# Substitutions in a minibinder against a YueH-like protein

The surface covered by this binder lies on the β-strands and adjoining loops of a YueH-like protein from Bacillaceae. It combines aromatic and aliphatic side chains with polar groups, among them several lysines and an aspartate.

Target sequence: MKIRKNFLEGMEQKVYIYENKKDEFILIAVPDIQWSYSFTYDEDNIQTKLLESLQGRVSKETAGTLSSRIVQWTSEM

Starting minibinder, 69 residues: GIREALGFAIIQYAREGEEESPEFDALLDRFDDAIGKNPNANELDVDLSESMTAIEQLRKIIDAIEAAS

Predicted complex (target, then binder):
């Protein structure tokens, strides 16, 4: 499991990234906002789905930044 | 499902303040093996509580997958 540190709204937030290569899914956990989300490698529109799941949990700006960084980090795996 | 339960356990792990736990990492390896052997278990519901440690939660998840195989 990989741990990434991100600065959102001037605060450090830990983003936990679990990858299961055999079953081809990824799980993201952000404990500071009590949020987790999983998706498969072949799933479409991941950024939109992340934004929808983050709706109401964080500001629109934070949801945009976090979803974009998650997509970038998981594409590099 | 199992993925939601795993997310719950990882959040609990983070709340406990440990960044590196060899025991939790070993349980993640066991989870990888268990779900790989029984991928149909992904839809199982596992009853988890915030009163449980992350180790207890992840162990319960693994036990449920293995019992269903």
């Amino acid at each position: 499991m990989k741990i990434r540190k991100n600065f959102l709204e001037g605060m450090e937030q830990k983003v936990y990234i679990y990858e299961n290569k055999k079953d081809e899914f990824i799980l993201i956990a952000v404990p500071d906002i009590q949020w987790s989300y999983s998706f498969t490698y072949d799933e479409d529109n991941i950024q939109t789905k992340l934004l929808e799941s983050l709706q109401g949990r964080v500001s629109k700006e934070t949801a945009g930044t976090l979803s974009s960084r998650i997509v970038q980090w998981t594409s590099e795996m | 499902g199992i993925r939601e339960a795993l997310g719950f356990a990882i959040i609990q792990y983070a709340r406990e303040g440990e960044e590196e736990s060899p025991e939790f990492d070993a349980l993640l390896d066991r989870f990888d093996d268990a779900i790989g052997k029984n991928p149909n278990a992904n839809e199982l519901d596992v009853d988890l509580s915030e009163s449980m440690t992350a180790i207890e939660q992840l162990r319960k998840i693994i036990d449920a997958i293995e019992a269903a195989s």

In the starting design, the binder's first helix laid Arg3, Leu6, Ile10, Ile11, Tyr13 and Ala14 against this surface. Glu19, in the following loop, paired with target Lys14, and the second helix gathered Leu28, Phe31 and Asp32 around target Tyr18.

All structures and binding effects described here were computed, and none is an experimental result. Each mutant was made from and compared with the current lead, the best design up to that point.

1. L6N, in the first helix, was predicted to impair binding. Binder Leu6 had rested against target Tyr18 and Leu27, whereas asparagine found no lasting partner. The binder also shifted, separating its Arg3 from target Ser38 and its Ile11 from target Pro31 and Gln34. A polar amide was probably a poor match for this hydrophobic patch, and the starting design remained the current lead.

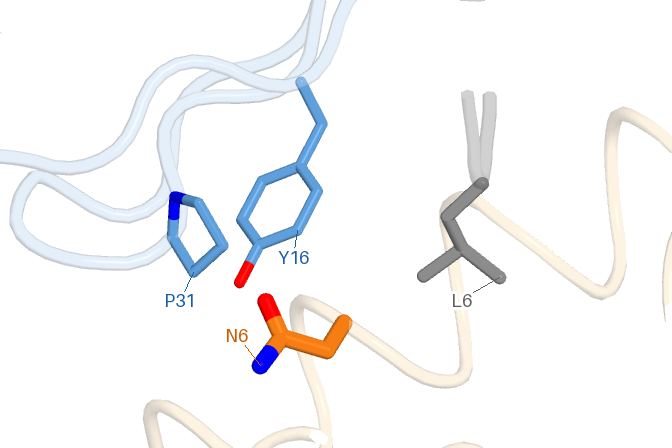
L6N is shown near target Tyr16 and Pro31, with the old binder laid onto the new pose, the old side chain in gray, the new one in orange and target residues in blue. Only one of the repeated predictions is pictured each time, with dashes for its possible hydrogen bonds; only those that persist from model to model count as bonds in the text.

2. I35L, in the second helix, ranked higher and became the current lead. Binder Ile35 had only grazed target Asn20 and Asp23, while leucine settled against Asp23 and Phe25 of the target. The two side chains are equal in size, but leucine branches farther from the backbone, which may have placed its methyl groups within better reach of the surface.

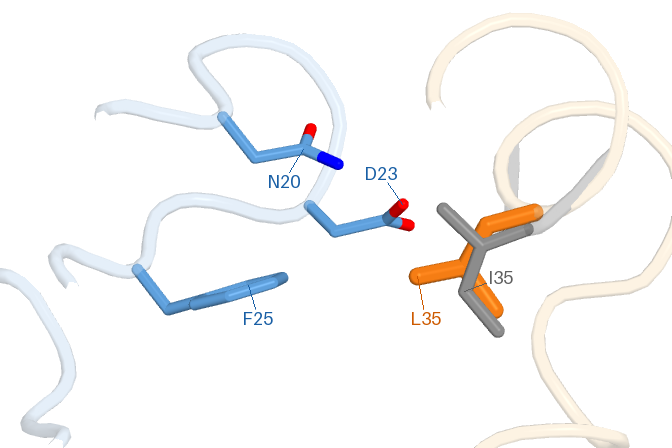
I35L is shown with target Asn20, Asp23 and Phe25.

3. For D32Y, also in the second helix, the predicted effect was strongly negative. Binder Asp32 had formed a hydrogen bond with target Tyr18, and tyrosine replaced it with packing against target Tyr18 and Phe25. The pose moved: binder Asp29 took over the bond to Tyr18 and binder Asp25 engaged target Met1, but binder Arg3 and Leu6 lost contacts. The bulky ring seems to have made room for itself at the expense of the first helix, and the substitution was dropped.

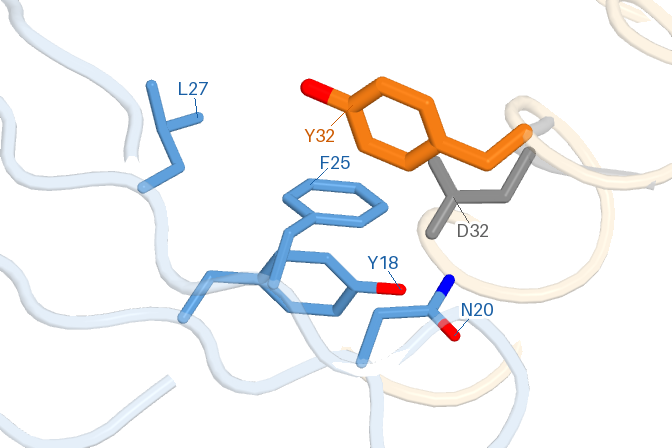
D32Y is shown with target Tyr18, Asn20, Phe25 and Leu27, with the old binder superimposed on the new pose.

4. Predicted affinity was much lower with I10T, in the first helix. Binder Ile10 had sat among target Met1, Tyr16 and Ala29. Threonine kept those neighbors and added target Leu27, although binder Ile11 and Tyr13 lost touch with target Trp35 and Met1, respectively. Threonine is smaller and carries a hydroxyl, so it probably filled this largely nonpolar site less well despite having similar partners. Isoleucine stayed.

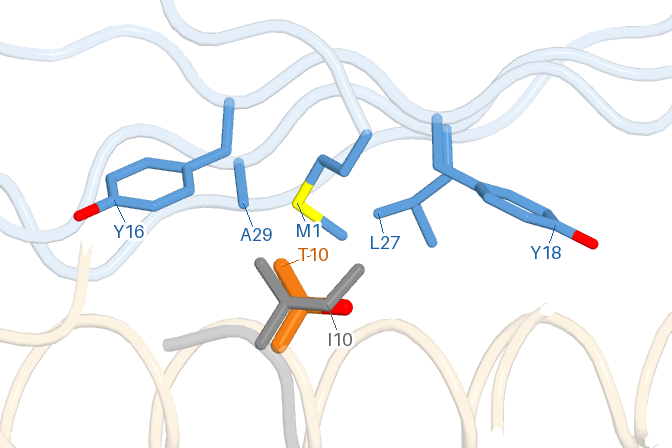
I10T is shown among target Met1, Tyr16, Tyr18, Leu27 and Ala29.

5. D45N left the ranking essentially unchanged and was not carried forward. Neither aspartate nor asparagine at this binder loop position made a persistent contact with the target, which may be why removing the charge mattered so little.

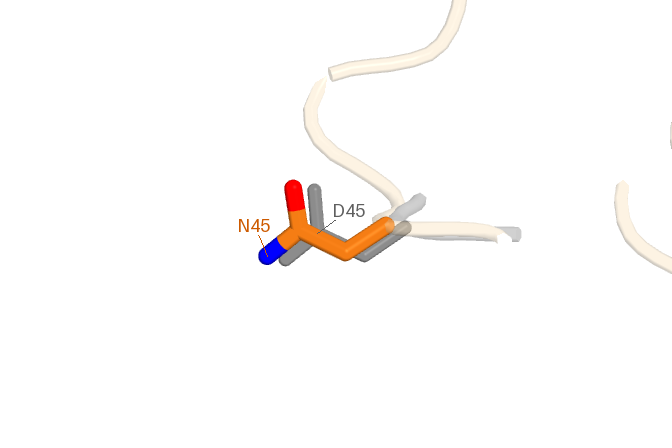
D45N is shown with no target residue close enough to be drawn.

6. G36A+N42R was predicted to stabilize the complex, and both substitutions entered the current lead. In the binder's second helix, Gly36 had scarcely reached target Lys22 and Asp23, whereas alanine leaned against Lys22. In a binder loop, Arg42 formed a salt bridge with target Asp23 where asparagine had lacked a partner. Alanine also generally favors a helix more than glycine does. Either substitution could therefore have helped, and this mutant alone could not separate them.

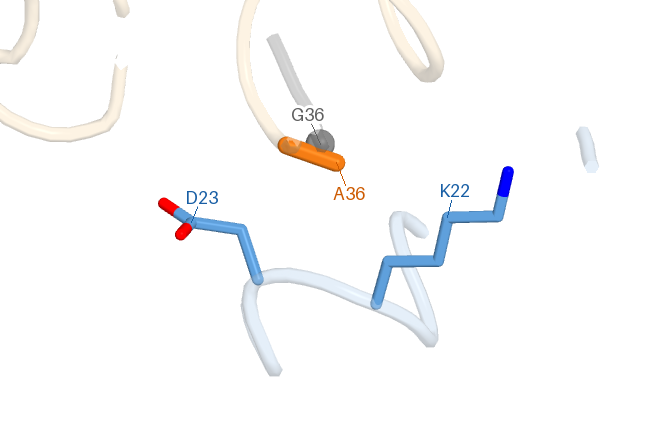
G36A is shown beside target Lys22 and Asp23.

7. The predicted effect of E20Q was neutral. Binder Glu20, in the loop after the first helix, had no regular contact with the target, and glutamine only brushed target Met1 and Ile3. So light a touch apparently added little, and the current lead kept its glutamate.

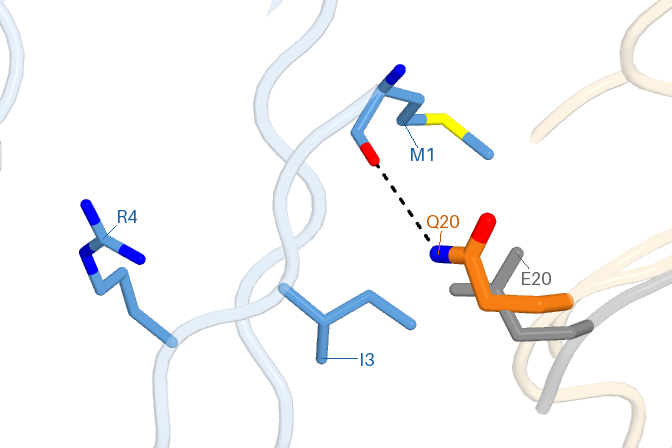
E20Q is shown with target Met1, Ile3 and Arg4.

8. L35I, which restored the original residue in the second helix, ranked lower. Both side chains lay against target Asp23, so the contacts did not explain the difference. The result nevertheless agreed with mutant 2: leucine was preferred to its isomer in both backgrounds, and it was retained.

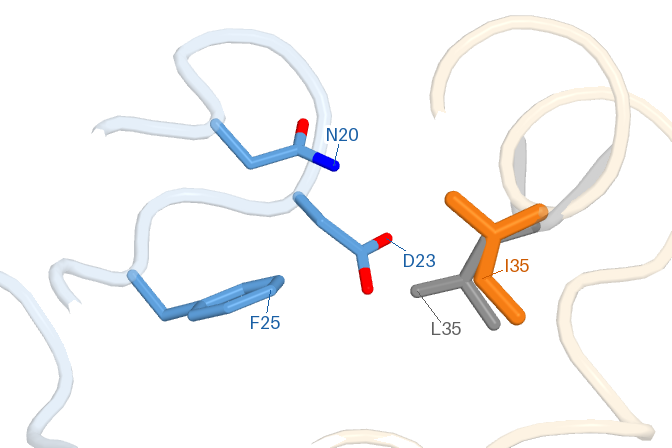
L35I is shown with target Asn20, Asp23 and Phe25.

9. F31Y, in the second helix, was predicted to impair binding severely. Binder Phe31 had pressed against target Tyr18, and tyrosine kept that contact while also reaching target Phe25. Nothing in these contacts accounted for so large a penalty. One possibility is that the added hydroxyl was shielded from water without gaining a hydrogen-bond partner. The current lead was unchanged.

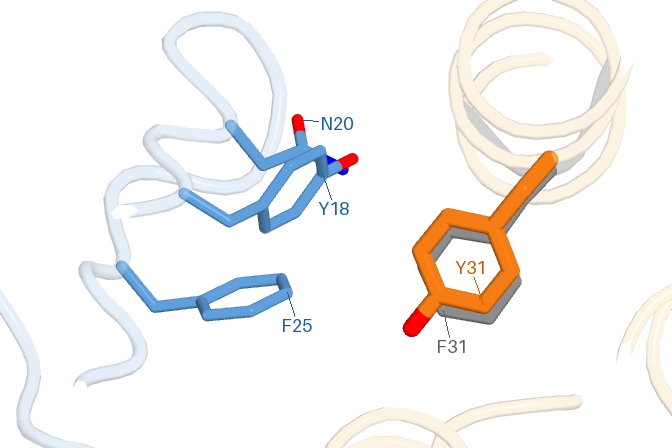
F31Y is shown near target Tyr18, Asn20 and Phe25.

10. With A14G, in the first helix, predicted affinity was higher, and the mutant became the current lead. Binder Ala14 had contacted target Tyr16 and Pro31, which glycine only skimmed. In exchange, binder Ile11 regained a contact with target Pro31 that had been lost in mutant 6, and binder Glu19 came to rest against target Ile3 and Lys14. Removing the methyl group may have let neighboring residues seat more closely, outweighing the usual cost of glycine in a helix.

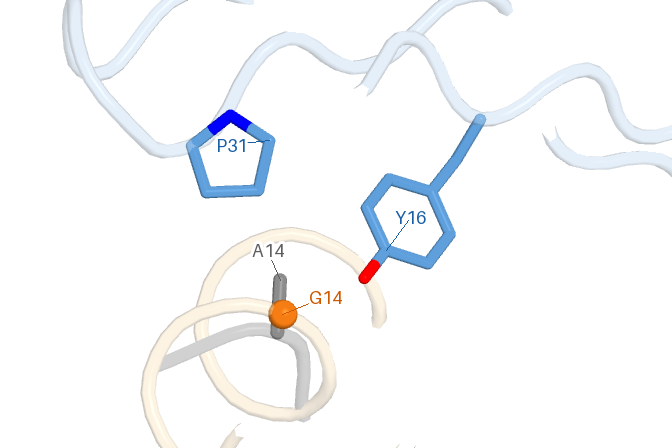
A14G is shown beside target Tyr16 and Pro31.

11. L6A+D32I, with a substitution in each interface helix, was predicted to destabilize the complex and was set aside. Binder Leu6 had spanned target Tyr18, Phe25 and Leu27, but alanine hardly reached even Leu27. Binder Ile32 touched target Tyr18 but could not reproduce the hydrogen bonds that aspartate had made to target Tyr18 and Asn20. Hydrophobic coverage and polar pairing were lost together, so the cost could not be assigned to either one.

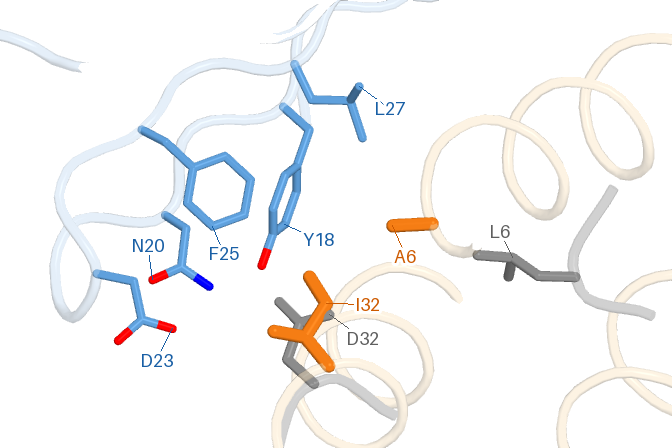
L6A+D32I is shown with target Tyr18, Asn20, Asp23, Phe25 and Leu27, with the old binder overlaid on the new pose.

12. I11E, in the first helix, had a negative predicted effect. Binder Ile11 had nestled against target Pro31, Gln34 and Trp35. Glutamate left them for a hydrogen bond with target Ser36, and binder Arg15 lost its contact with target Gln34. The new bond apparently did not repay the lost packing, so isoleucine was kept.

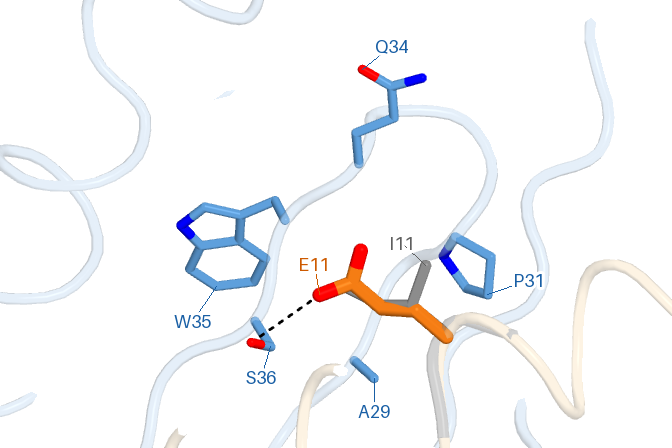
I11E is shown with target Ala29, Pro31, Gln34, Trp35 and Ser36.

13. I10F+G14L, which enlarged two residues of the first helix, ranked far lower. Binder Phe10 kept target Met1 and Tyr18 and gained Leu27, but gave up Tyr16 and Ala29. Binder Leu14 pressed against target Tyr16 and Pro31, where glycine had made little contact. Farther away, the hydrogen bond from binder Arg3 to target Ser38 disappeared. The combined bulk may have kept the helix from seating properly, though the share of each substitution was unknown. Neither was kept.

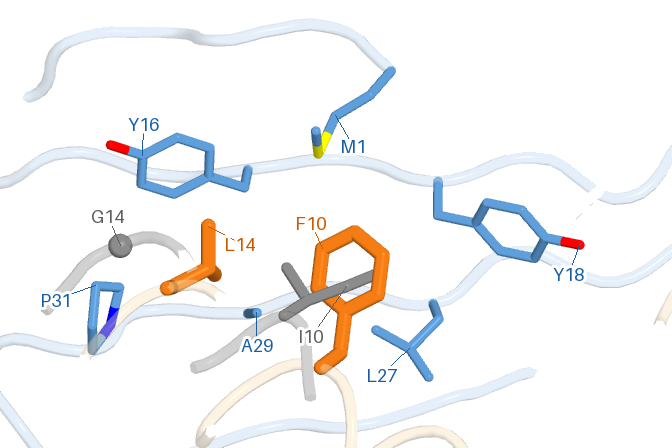
I10F+G14L is shown among target Met1, Tyr16, Tyr18, Leu27, Ala29 and Pro31.

14. Predicted affinity was lower for I10M, and the current lead stood. Methionine preserved all of isoleucine's target partners (Met1, Tyr16, Tyr18 and Ala29) and added Leu27. Elsewhere, binder Arg15 and Arg42 lost packing against target Gln34 and Asp23, respectively. Taken with I10T, this suggested that the site favored both the hydrophobicity and the compact shape of isoleucine, since a flexible methionine gives up more freedom when held in place.

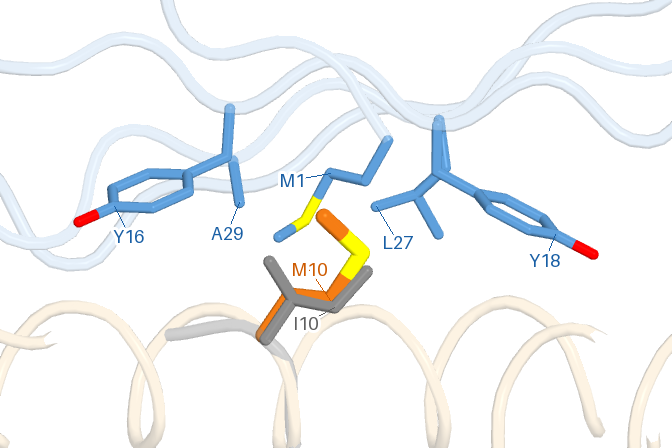
I10M is shown with target Met1, Tyr16, Tyr18, Leu27 and Ala29.

15. I11Y was predicted to destabilize the complex greatly and was discarded. Tyrosine still met target Pro31 and Gln34 but no longer Trp35. Losses spread along the first helix, where binder Arg3, Leu6 and Ile10 parted from target Ser38, Leu27 and Tyr16, respectively. With both a charged and an aromatic replacement disfavored, binder position 11 appeared to suit a medium-sized aliphatic side chain.

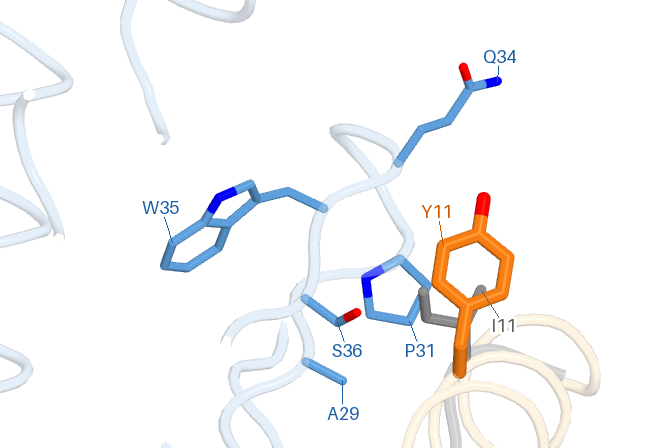
I11Y is shown near target Ala29, Pro31, Gln34, Trp35 and Ser36.

16. E19D ranked about level with the current lead and was not adopted. The shorter aspartate in this binder loop maintained the salt bridge to target Lys14 but lost glutamate's packing against target Ile3 and Lys14. That packing seemed dispensable, at least while the charge pair remained.

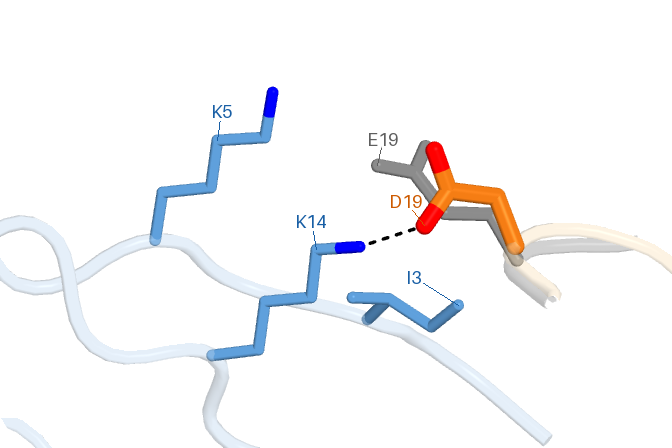
E19D is shown with target Ile3, Lys5 and Lys14.

17. The predicted effect of I10W+F31H was negative, so neither substitution was retained. In the first helix, tryptophan contacted target Tyr16, Tyr18 and Leu27 but lost isoleucine's hold on target Met1 and Ala29. In the second, histidine exchanged phenylalanine's packing against target Tyr18 for a hydrogen bond. A new salt bridge between binder Asp33 and target Lys22 did not rescue the mutant. Excess bulk at position 10 and added polarity at position 31 were both plausible causes, in line with earlier mutants.

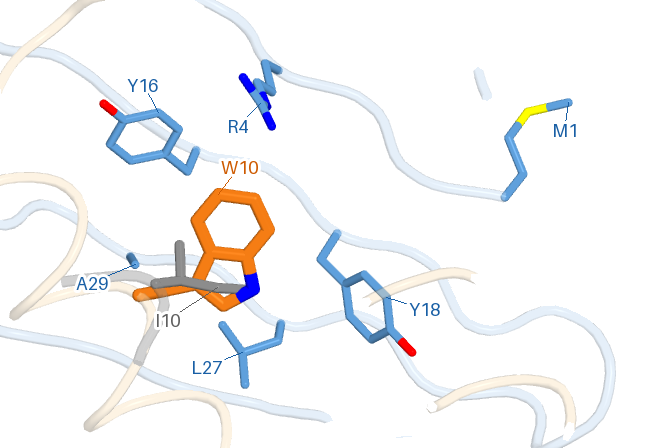
I10W is shown among target Met1, Arg4, Tyr16, Tyr18, Leu27 and Ala29.

18. E19I made no appreciable difference to predicted affinity, and glutamate stayed. Isoleucine kept the packing against target Ile3 and Lys14 but could not form the salt bridge, the reverse of the trade in E19D. Either kind of interaction may have sufficed, or this binder loop position may simply have contributed little.

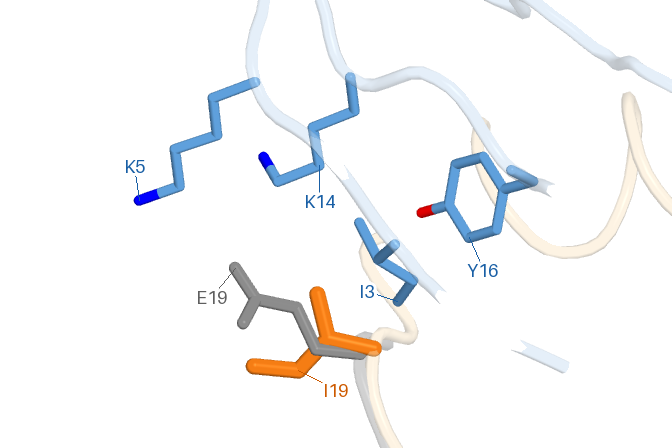
E19I is shown with target Ile3, Lys5, Lys14 and Tyr16.

19. R42N, a return to the original loop residue, ranked about the same, and the current lead kept arginine. Asparagine lost both the salt bridge and the packing with target Asp23. Because these could be removed without a clear cost, the gain in mutant 6 probably came mainly from G36A, although the background now also included A14G.

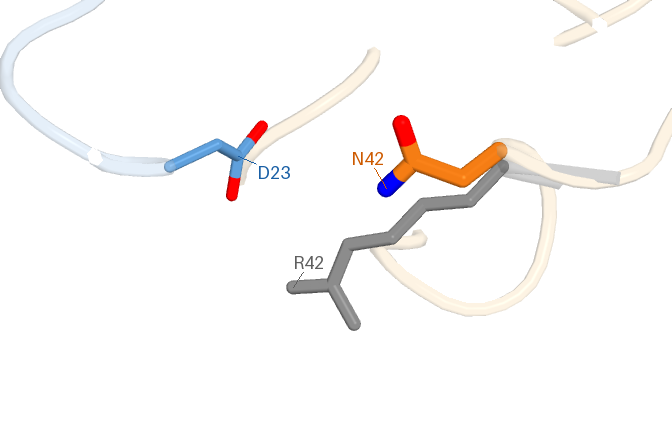
R42N is shown beside target Asp23.

The best design overall was mutant 10, which carried A14G+I35L+G36A+N42R. It ranked far higher than the starting design, and its interface was predicted with confidence.

Final sequence: GIREALGFAIIQYGREGEEESPEFDALLDRFDDALAKNPNARELDVDLSESMTAIEQLRKIIDAIEAAS

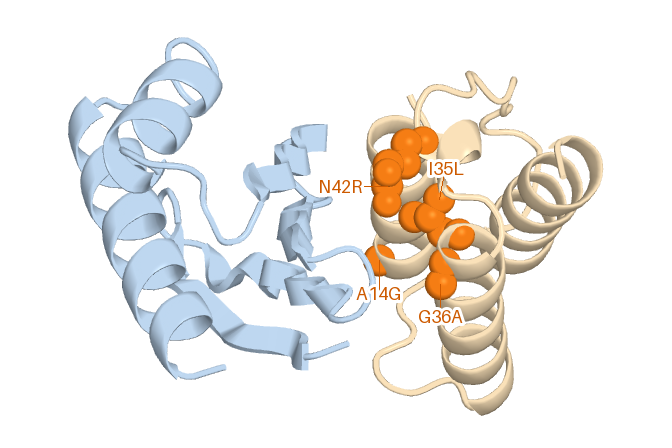
The whole final complex is shown with the target in pale blue, the binder in pale orange and the side chains that differ from the start as orange spheres.

Against this target, the predictions favored a first helix with closely fitted aliphatic side chains: Leu6 on target Tyr18, Phe25 and Leu27, Ile10 among target Met1, Tyr16, Tyr18 and Ala29, and Ile11 on target Pro31, Gln34 and Trp35. Glycine was preferred at binder position 14, opposite target Tyr16 and Pro31. In the second helix, they favored Phe31 against target Tyr18, Asp32 hydrogen-bonded to target Tyr18 and Asn20, and Leu35 and probably Ala36 beside the target loop bearing Lys22 and Asp23. Binder Arg3, Tyr13, Arg15, Phe24 and Leu28 also lined the interface, but their preferences were not tested.

Binder loop positions 19, 20, 42 and 45 tolerated the single substitutions tried, even when a salt bridge was lost. The predictions argued against polar groups at the binder's hydrophobic positions 6, 10, 11 and 31, and against aromatic rings at 11, 32 and probably 10. They favored side chains of fitting size and shape over those that merely touched more of the target.